Q: How does a binder cover a greasy, partly aromatic patch while also satisfying the charged side chains around it? That is the problem at this site on a bacterial BrnT family toxin, and the binder is an 87-residue helical miniprotein.

Target: MDFEWDNDKQESNLQKHGVDFLDAVRIFSNPVLEWVDNRKDYGEKRIMTIGYDDENYFIVVSTWRGKNRRVISAWKAGTDEKEKYHQYFS

Starting binder: NDKFLFAALSLYIEVLAAARRKKDRKKLVKLFKKFRKEYRKLKKAGASDKELKKLAKKQMKYLRKKLKKYEKRNAKSGGGGDDEDDQ

Predicted complex (target, then binder):
């Protein structure tokens, strides 16, 4: 799996959420839980992913650009999201 | 465009997924943080694409050796092997 992102989006995400995309994508080295992001009509299919990087739980929003996973945003998962992940994989 | 960083990142995630031991995963995280810091420092200092590519290729060569090691270990069903080429 290859990754890509817009550097301006990475900088904006770091300022807003305190999360570096390079750190967040470590969740893909462990099992992840994914679903389609239906919060809005984005004009493209967006994927929400929750995962664990052996230290923190992250939410990653992405879209596929061919074989590249394009990262759009990421933030630390809240308590409810962590419980969902734990329950699904327990 | 940080294509060399992305290439190294993609391989790093693959190696991290293959590393089943917590100690090995922790070492890999530290390794990539060190690489990212050095890469960003060189890029900020105006390093050429050739220089950035050379740094990433060195890191990827090391990561491929680790991947081979972990894949061999995983195929043998979890034997505790020594890490002979960790340097």
């Amino acid at each position: 799996m290859d990754f890509e992102w817009d550097n301006d989006k990475q900088e904006s995400n770091l300022q807003k959420h305190g999360v570096d995309f390079l750190d967040a994508v470590r969740i893909f080295s462990n099992p992840v839980l994914e679903w389609v992001d239906n919060r809005k009509d984005y004009g493209e299919k967006r994927i929400m992913t929750i995962g664990y990087d052996d230290e923190n739980y992250f939410i990653v929003v992405s879209t596929w650009r061919g074989k590249n996973r394009r990262v759009i945003s990421a933030w630390k998962a809240g308590t409810d999201e962590k419980e969902k992940y734990h329950q699904y994989f327990s | 465009n940080d294509k060399f960083l992305f290439a190294a990142l993609s391989l790093y995630i693959e190696v991290l997924a293959a590393a089943r031991r917590k100690k090995d995963r922790k070492k890999l995280v530290k390794l990539f943080k060190k690489f990212r810091k050095e890469y960003r420092k060189l890029k900020k200092a105006g390093a050429s694409d050739k220089e950035l590519k050379k740094l990433a290729k060195k890191q990827m060569k090391y990561l491929r050796k680790k991947l081979k090691k972990y894949e061999k270990r995983n195929a043998k069903s979890g034997g505790g092997g020594d890490d002979e080429d960790d340097q």

A: In the starting model, the binder's first helix lies against the target's Phe3, Trp5, Leu22, Val25 and Phe28, while arginines on its second helix pair with the target's Asp20, Asp23 and Asp54. All structures and outcomes here are computed, with no experiment behind them. Each candidate is compared with the incumbent, the best design so far.

Q: True or false: the binder swap Lys33→Leu is predicted to outperform the start.

A: False, it is predicted to underperform badly. Lys33, on helix 2, sits near the target's Arg26, so leucine might seem to relieve a repulsion, yet the candidate has no reliable bound position. The target's Asp23 is also nearby, and this charged neighborhood may suit lysine better than a hydrocarbon.

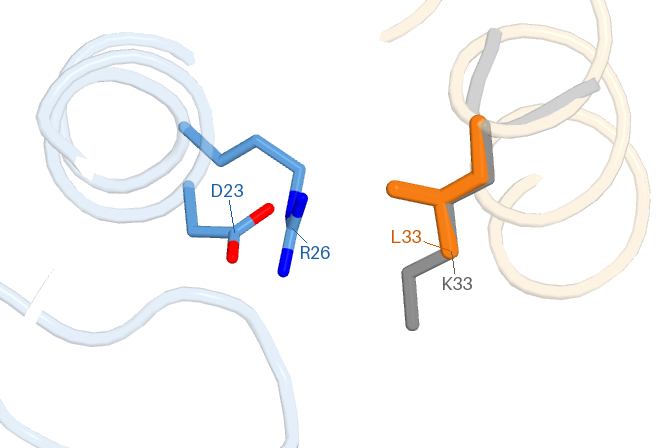
Lys33→Leu is overlaid on the earlier pose, with the old side chain gray, the new one orange, and target residues Asp23 and Arg26 blue. These views use one predicted model apiece and draw its polar contacts as dashes; the discussion ignores those that don't recur across predictions.

Q: Up, down or flat: where does Ser10→Met take predicted binding?

A: Sharply down. Ser10, on helix 1, rests against the target's Asp2 and hydrogen-bonds to it. With methionine, the binder cannot be placed with confidence. The longer side chain lacks a hydroxyl and probably crowds a spot suited to something small and polar.

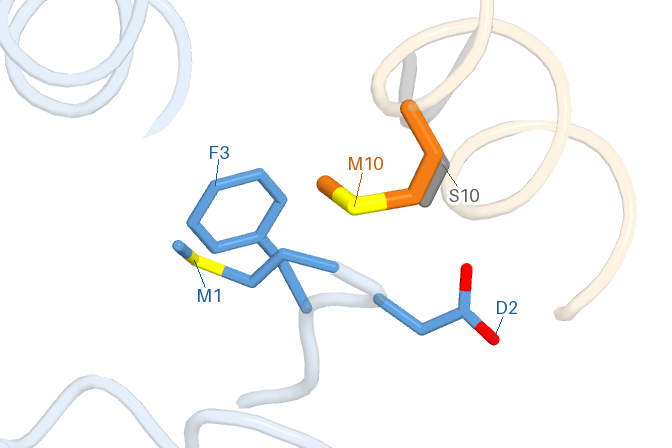
Ser10→Met is overlaid on the earlier pose beside target residues Met1, Asp2 and Phe3.

Q: How does the binder's Asp2→Leu fare?

A: Far worse, by prediction. This loop residue only grazes the target's Asn7, yet leucine leaves the docking uncertain. The position may prefer a polar group, though so faint a contact hardly explains so large a loss.

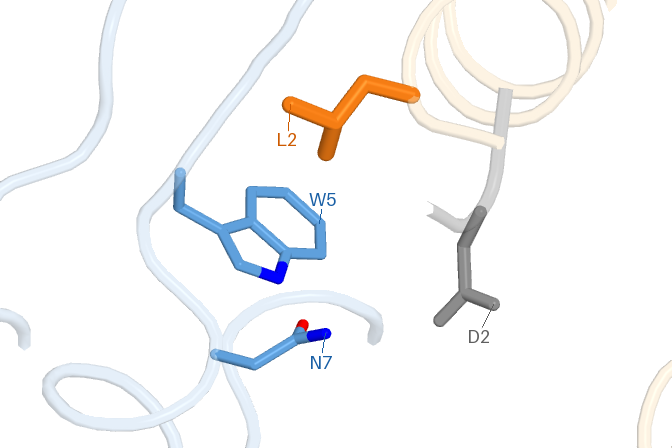
Asp2→Leu is overlaid on the earlier pose beside target residues Trp5 and Asn7.

Q: What's the likely effect of Asp2→Gln at the same position?

A: A predicted gain in binding, making this candidate the incumbent. Where aspartate brushes the target's Asn7, glutamine hydrogen-bonds to it. Its advantage may lie in staying polar while shedding a negative charge near the target's acidic N-terminal stretch.

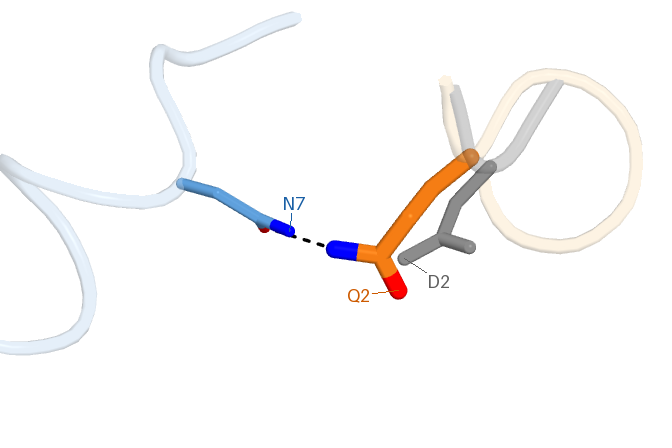
Asp2→Gln is shown with target residue Asn7.

Q: True or false: adding Tyr62→Lys would beat the incumbent.

A: True, by a wide predicted margin, so Lys62 is carried forward with Gln2. Neither tyrosine nor lysine keeps a contact with the target from this position on helix 3, and elsewhere the binder's Phe32 comes off the target's Leu22. The contacts do not explain the gain, which might reflect the binder's own fold or overall charge.

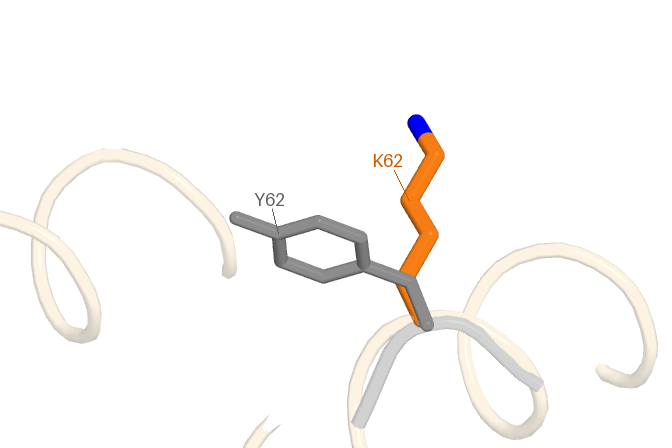
Tyr62→Lys is shown with no target residue close enough to draw.

Q: Does the reversal Gln2→Asp send modelled binding up, down or nowhere?

A: Down, so Gln2 stays. In this incumbent, glutamine only skims the target's Trp5 and Asn7, whereas aspartate hydrogen-bonds to Asn7. That bond alone therefore cannot explain the preference, and charge seems a better guess.

Elsewhere, binder Arg36 and Arg40 lose their salt bridges to target Asp23 and Asp20, respectively, and binder Leu5 leaves target Leu22. In exchange, binder Phe32 meets Leu22 and binder Lys33 pairs with Asp23.

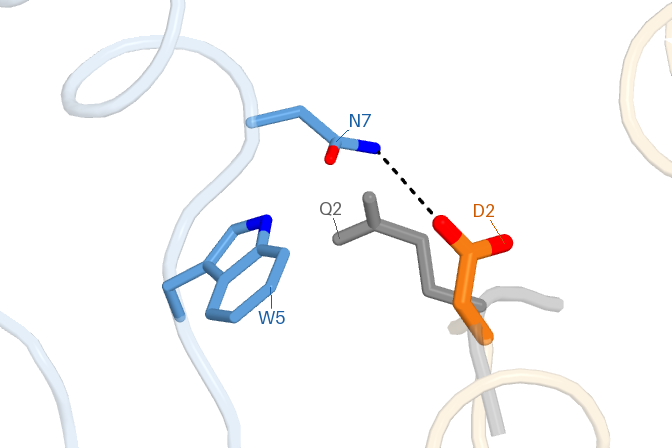
Gln2→Asp is shown with target residues Trp5 and Asn7.

Q: How does Arg36→Tyr compare with the incumbent?

A: It fares worse in the prediction. Arg36, on helix 2, forms salt bridges with the target's Asp20 and Asp23 and leans on its Leu22. Tyrosine keeps the Leu22 contact and hydrogen-bonds to the target's Gln10, but has no charge to offer the acids.

Other contacts rearrange: binder Arg25 and Lys33 gain salt bridges, for instance, while helix 1 loses some packing against target Leu22 and Arg26. Giving up arginine's ion pairs plausibly costs more than the new contacts return.

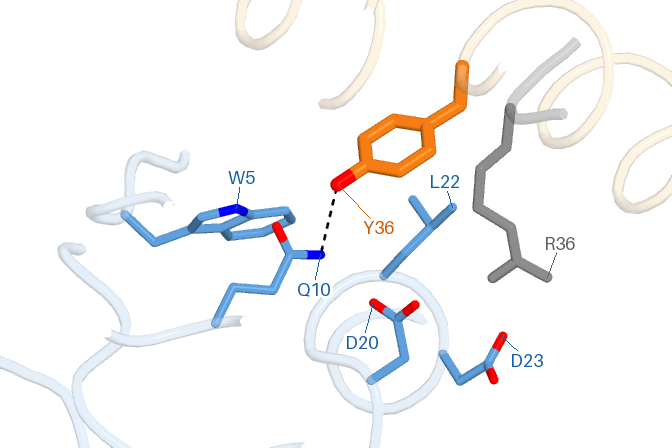
Arg36→Tyr is shown with target residues Trp5, Gln10, Asp20, Leu22 and Asp23.

Q: What is Leu5→Phe likely to do?

A: It is expected to improve binding, and Phe5 joins Gln2 and Lys62 in the incumbent. Leucine at this helix 1 position touches the target's Leu22, while phenylalanine lies against the target's Trp5. Contact between aromatic rings may be the benefit.

Binder Phe32 also returns to Leu22, and binder Lys33 pairs with target Asp23. Meanwhile, binder Leu9 lets go of target Leu22 and Val25, and binder Ser10 loses a hydrogen bond to the backbone of target Met1.

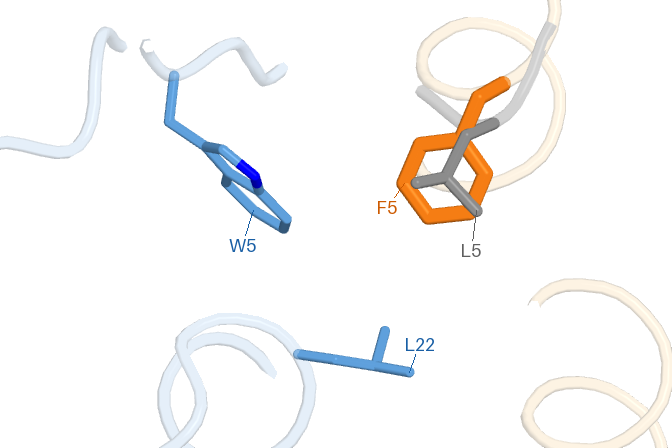
Leu5→Phe is shown with target residues Trp5 and Leu22.

Q: True or false: Ile13→Asp would outperform this incumbent.

A: False, it is predicted to fall far short. Ile13, on helix 1, nestles among the target's Phe3, Val25, Phe28 and Ser29. Aspartate yields no trustworthy complex, probably because burying a carboxylate on this largely nonpolar surface strips away its water with little compensation.

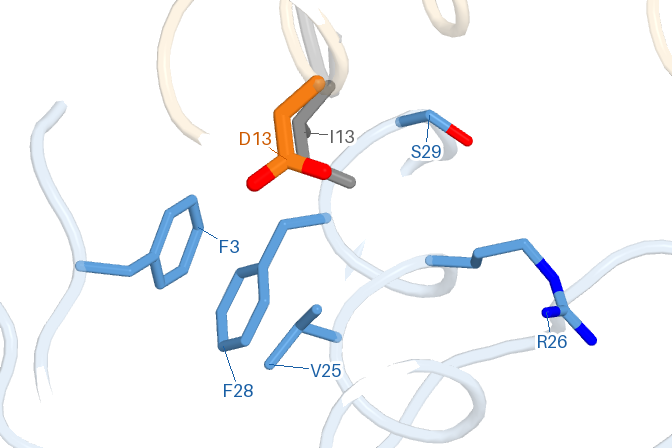
Ile13→Asp is overlaid on the earlier pose beside target residues Phe3, Val25, Arg26, Phe28 and Ser29.

Q: Up, down or flat for Arg36→Lys?

A: Predicted binding goes steeply down. Like arginine, lysine pairs with the target's Asp20 and touches its Leu22, but elsewhere binder Phe5 parts from target Trp5. Arginine's broad guanidinium group may hold a geometry that neither lysine nor tyrosine reproduces, though the local contacts do not account for the size of the drop.

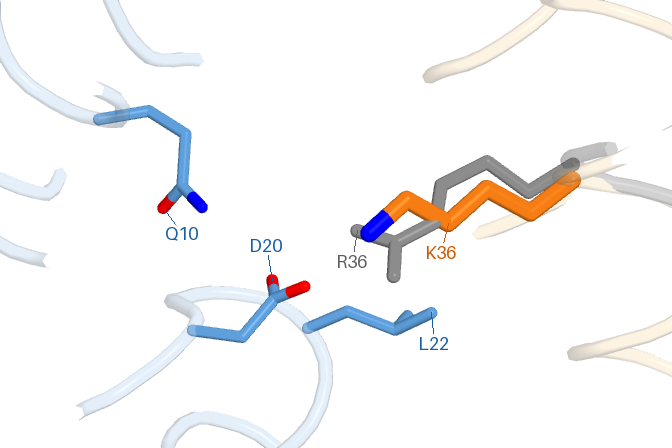
Arg36→Lys is shown with target residues Gln10, Asp20 and Leu22.

Q: Briefly, how does the Glu51→Asp candidate fare?

A: About equally in the prediction, so the incumbent keeps Glu51. Neither residue has a lasting contact with the target from helix 3. Shortening the side chain while keeping its charge presumably changes little at the interface.

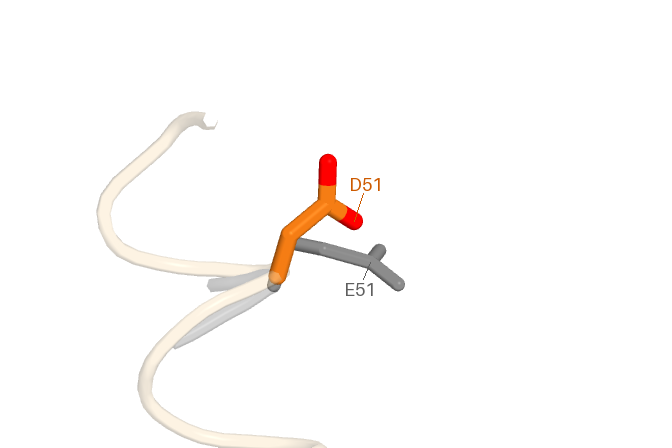
Glu51→Asp is shown with no target residue near enough to appear.

Q: What effect should be expected from Phe32→Trp?

A: A large loss in predicted binding. Phe32, on helix 2, rests on the target's Leu22, whereas tryptophan finds no stable contact and the binder shifts. Binder Phe5, Arg25 and Val29 lose their packing against target Trp5, Asp54 and Arg26, respectively. The larger ring may not fit without moving its surroundings.

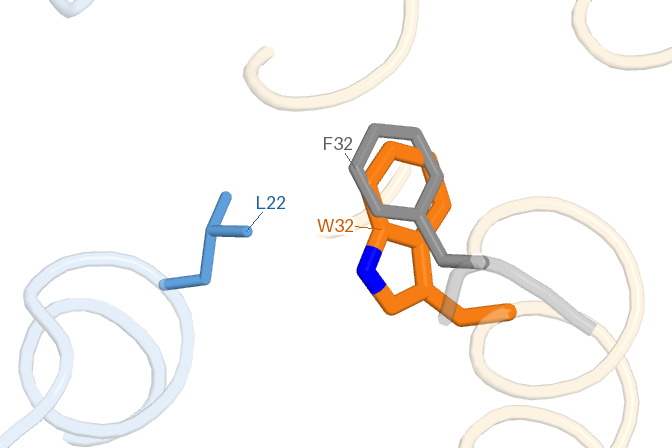
Phe32→Trp is shown with target residue Leu22.

Q: True or false: Phe6→Leu is predicted to bind better than the incumbent.

A: False, it comes out much worse. Phe6, on helix 1, spreads across the target's Phe3, Glu4 and Trp5, and with leucine no convincing binding arrangement emerges. Hydrophobicity alone appears insufficient, perhaps because this stretch needs a broad, flat partner.

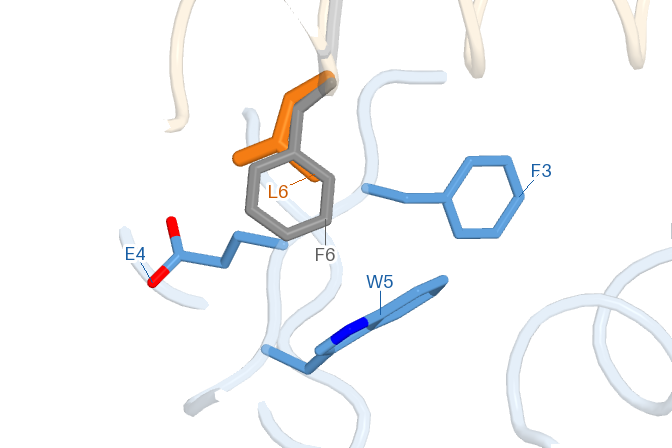
Phe6→Leu is overlaid on the earlier pose beside target residues Phe3, Glu4 and Trp5.

Q: Which way, if any, does Arg25→Val move computed binding?

A: Far down. Arg25, on helix 2, hydrogen-bonds to the target's Ser29 and Asn30 and lies against its Asp54 in a salt bridge. Valine, short and nonpolar, sustains none of this, which probably explains the loss. Among other changes, binder Phe5 leaves target Trp5, while binder Leu9 regains target Val25.

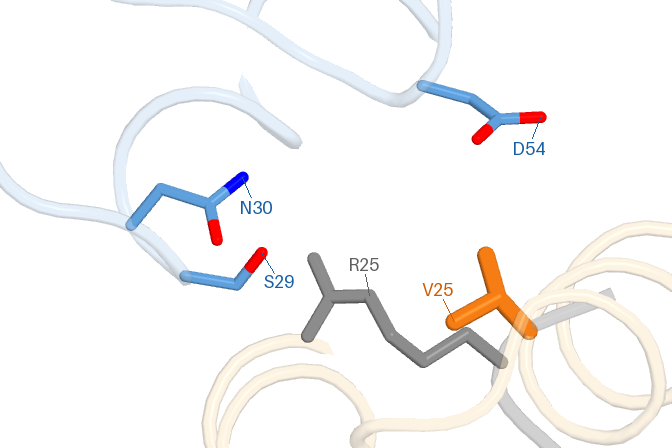
Arg25→Val is shown with target residues Ser29, Asn30 and Asp54.

Q: How does Phe6→His fare against the incumbent?

A: Far worse, as modelled. Histidine still covers the target's Phe3, Glu4 and Trp5, but the neighboring binder Phe5 loses its hold on Trp5. A smaller, more polar ring may touch the same residues without burying them as favorably.

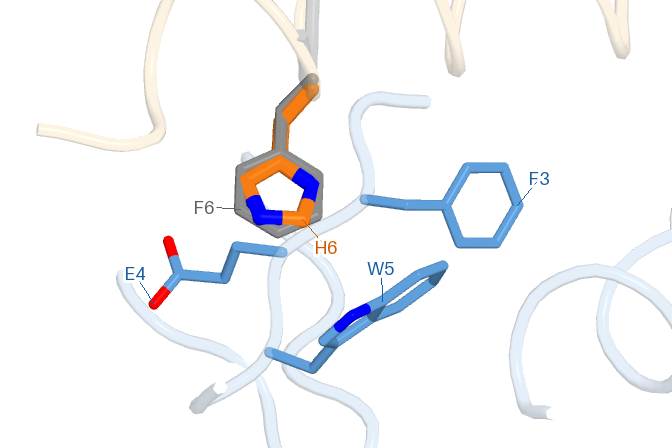
Phe6→His is shown with target residues Phe3, Glu4 and Trp5.

Q: What's the likely result of Ala17→Leu?

A: A heavy loss in predicted binding. Both side chains meet the target's Ser29 from helix 1. With leucine, however, binder Ile13 loses contact with Ser29, and binder Arg25 no longer packs against target Asp54. The extra bulk may wedge apart a close fit.

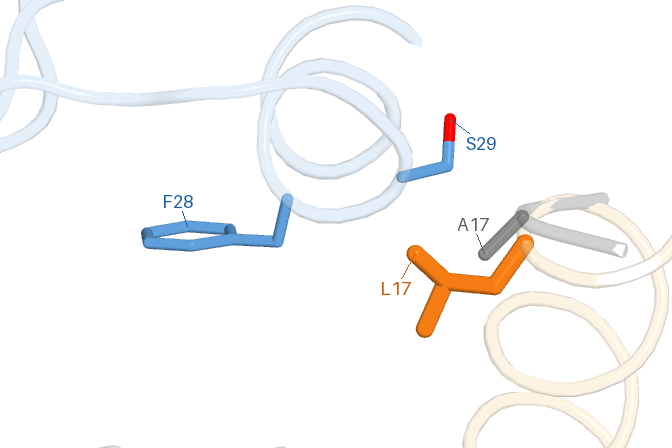
Ala17→Leu is shown with target residues Phe28 and Ser29.

Q: True or false: Phe6→Asn would outdo the incumbent.

A: False, it is predicted to trail by a long way. Asparagine only brushes the target's Phe3 and Glu4, and neither it nor binder Phe5 covers the target's Trp5. Together with leucine and histidine, this suggests that position 6 needs a side chain that is both aromatic and nonpolar.

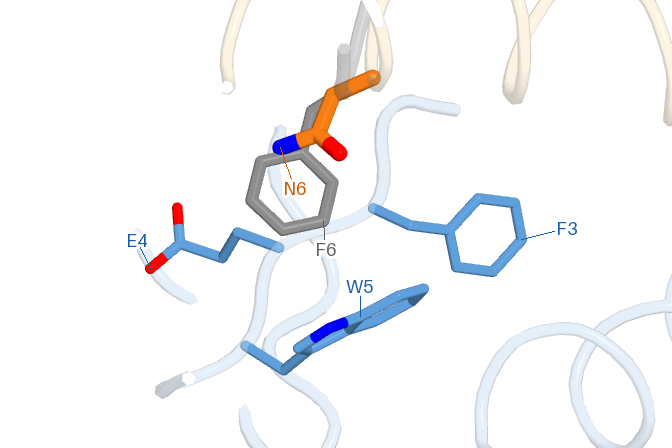
Phe6→Asn is shown with target residues Phe3, Glu4 and Trp5.

Q: Which design is best overall?

A: The one carrying Asp2→Gln, Leu5→Phe and Tyr62→Lys. It is predicted to bind far better than the start, and its interface is modelled with confidence.

Final binder: NQKFFFAALSLYIEVLAAARRKKDRKKLVKLFKKFRKEYRKLKKAGASDKELKKLAKKQMKKLRKKLKKYEKRNAKSGGGGDDEDDQ

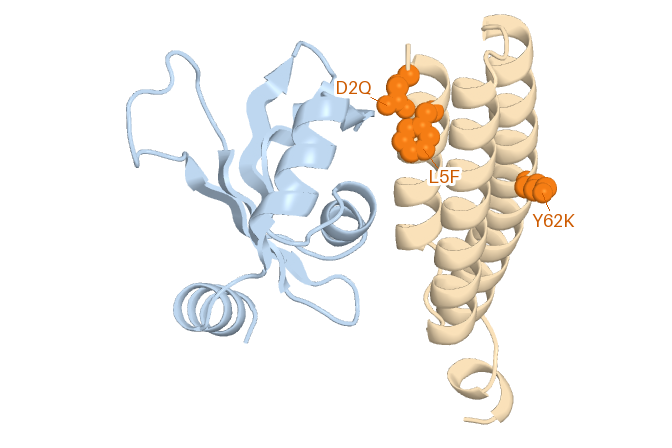
The final complex shows the target in pale blue and the binder in pale orange, with side chains that differ from the start as orange spheres.

Q: What does this target want from a binder?

A: The predictions favor a nonpolar face on helix 1. Binder Phe5 and Phe6 lay their rings against the target's Trp5, while Phe6, Leu9 and Ile13 cover the target's Phe3, with Ile13 extending to its Val25 and Phe28. Small side chains are favored at binder positions 10 and 17, where serine and alanine sit close to the target.

On helix 2, they favor Arg25 and Arg36 reaching the target's Asp54 and Asp20, Lys33 paired with its Asp23, and Phe32 against its Leu22. Away from the main interface, binder Gln2 and Lys62 are preferred for less certain reasons.

The predictions argue against an acid at binder position 13, extra bulk at 10, 17 or 32, a smaller or more polar residue at 6, and removing the positive charge at 25, 33 or 36. At 36, even lysine is a poor substitute for arginine.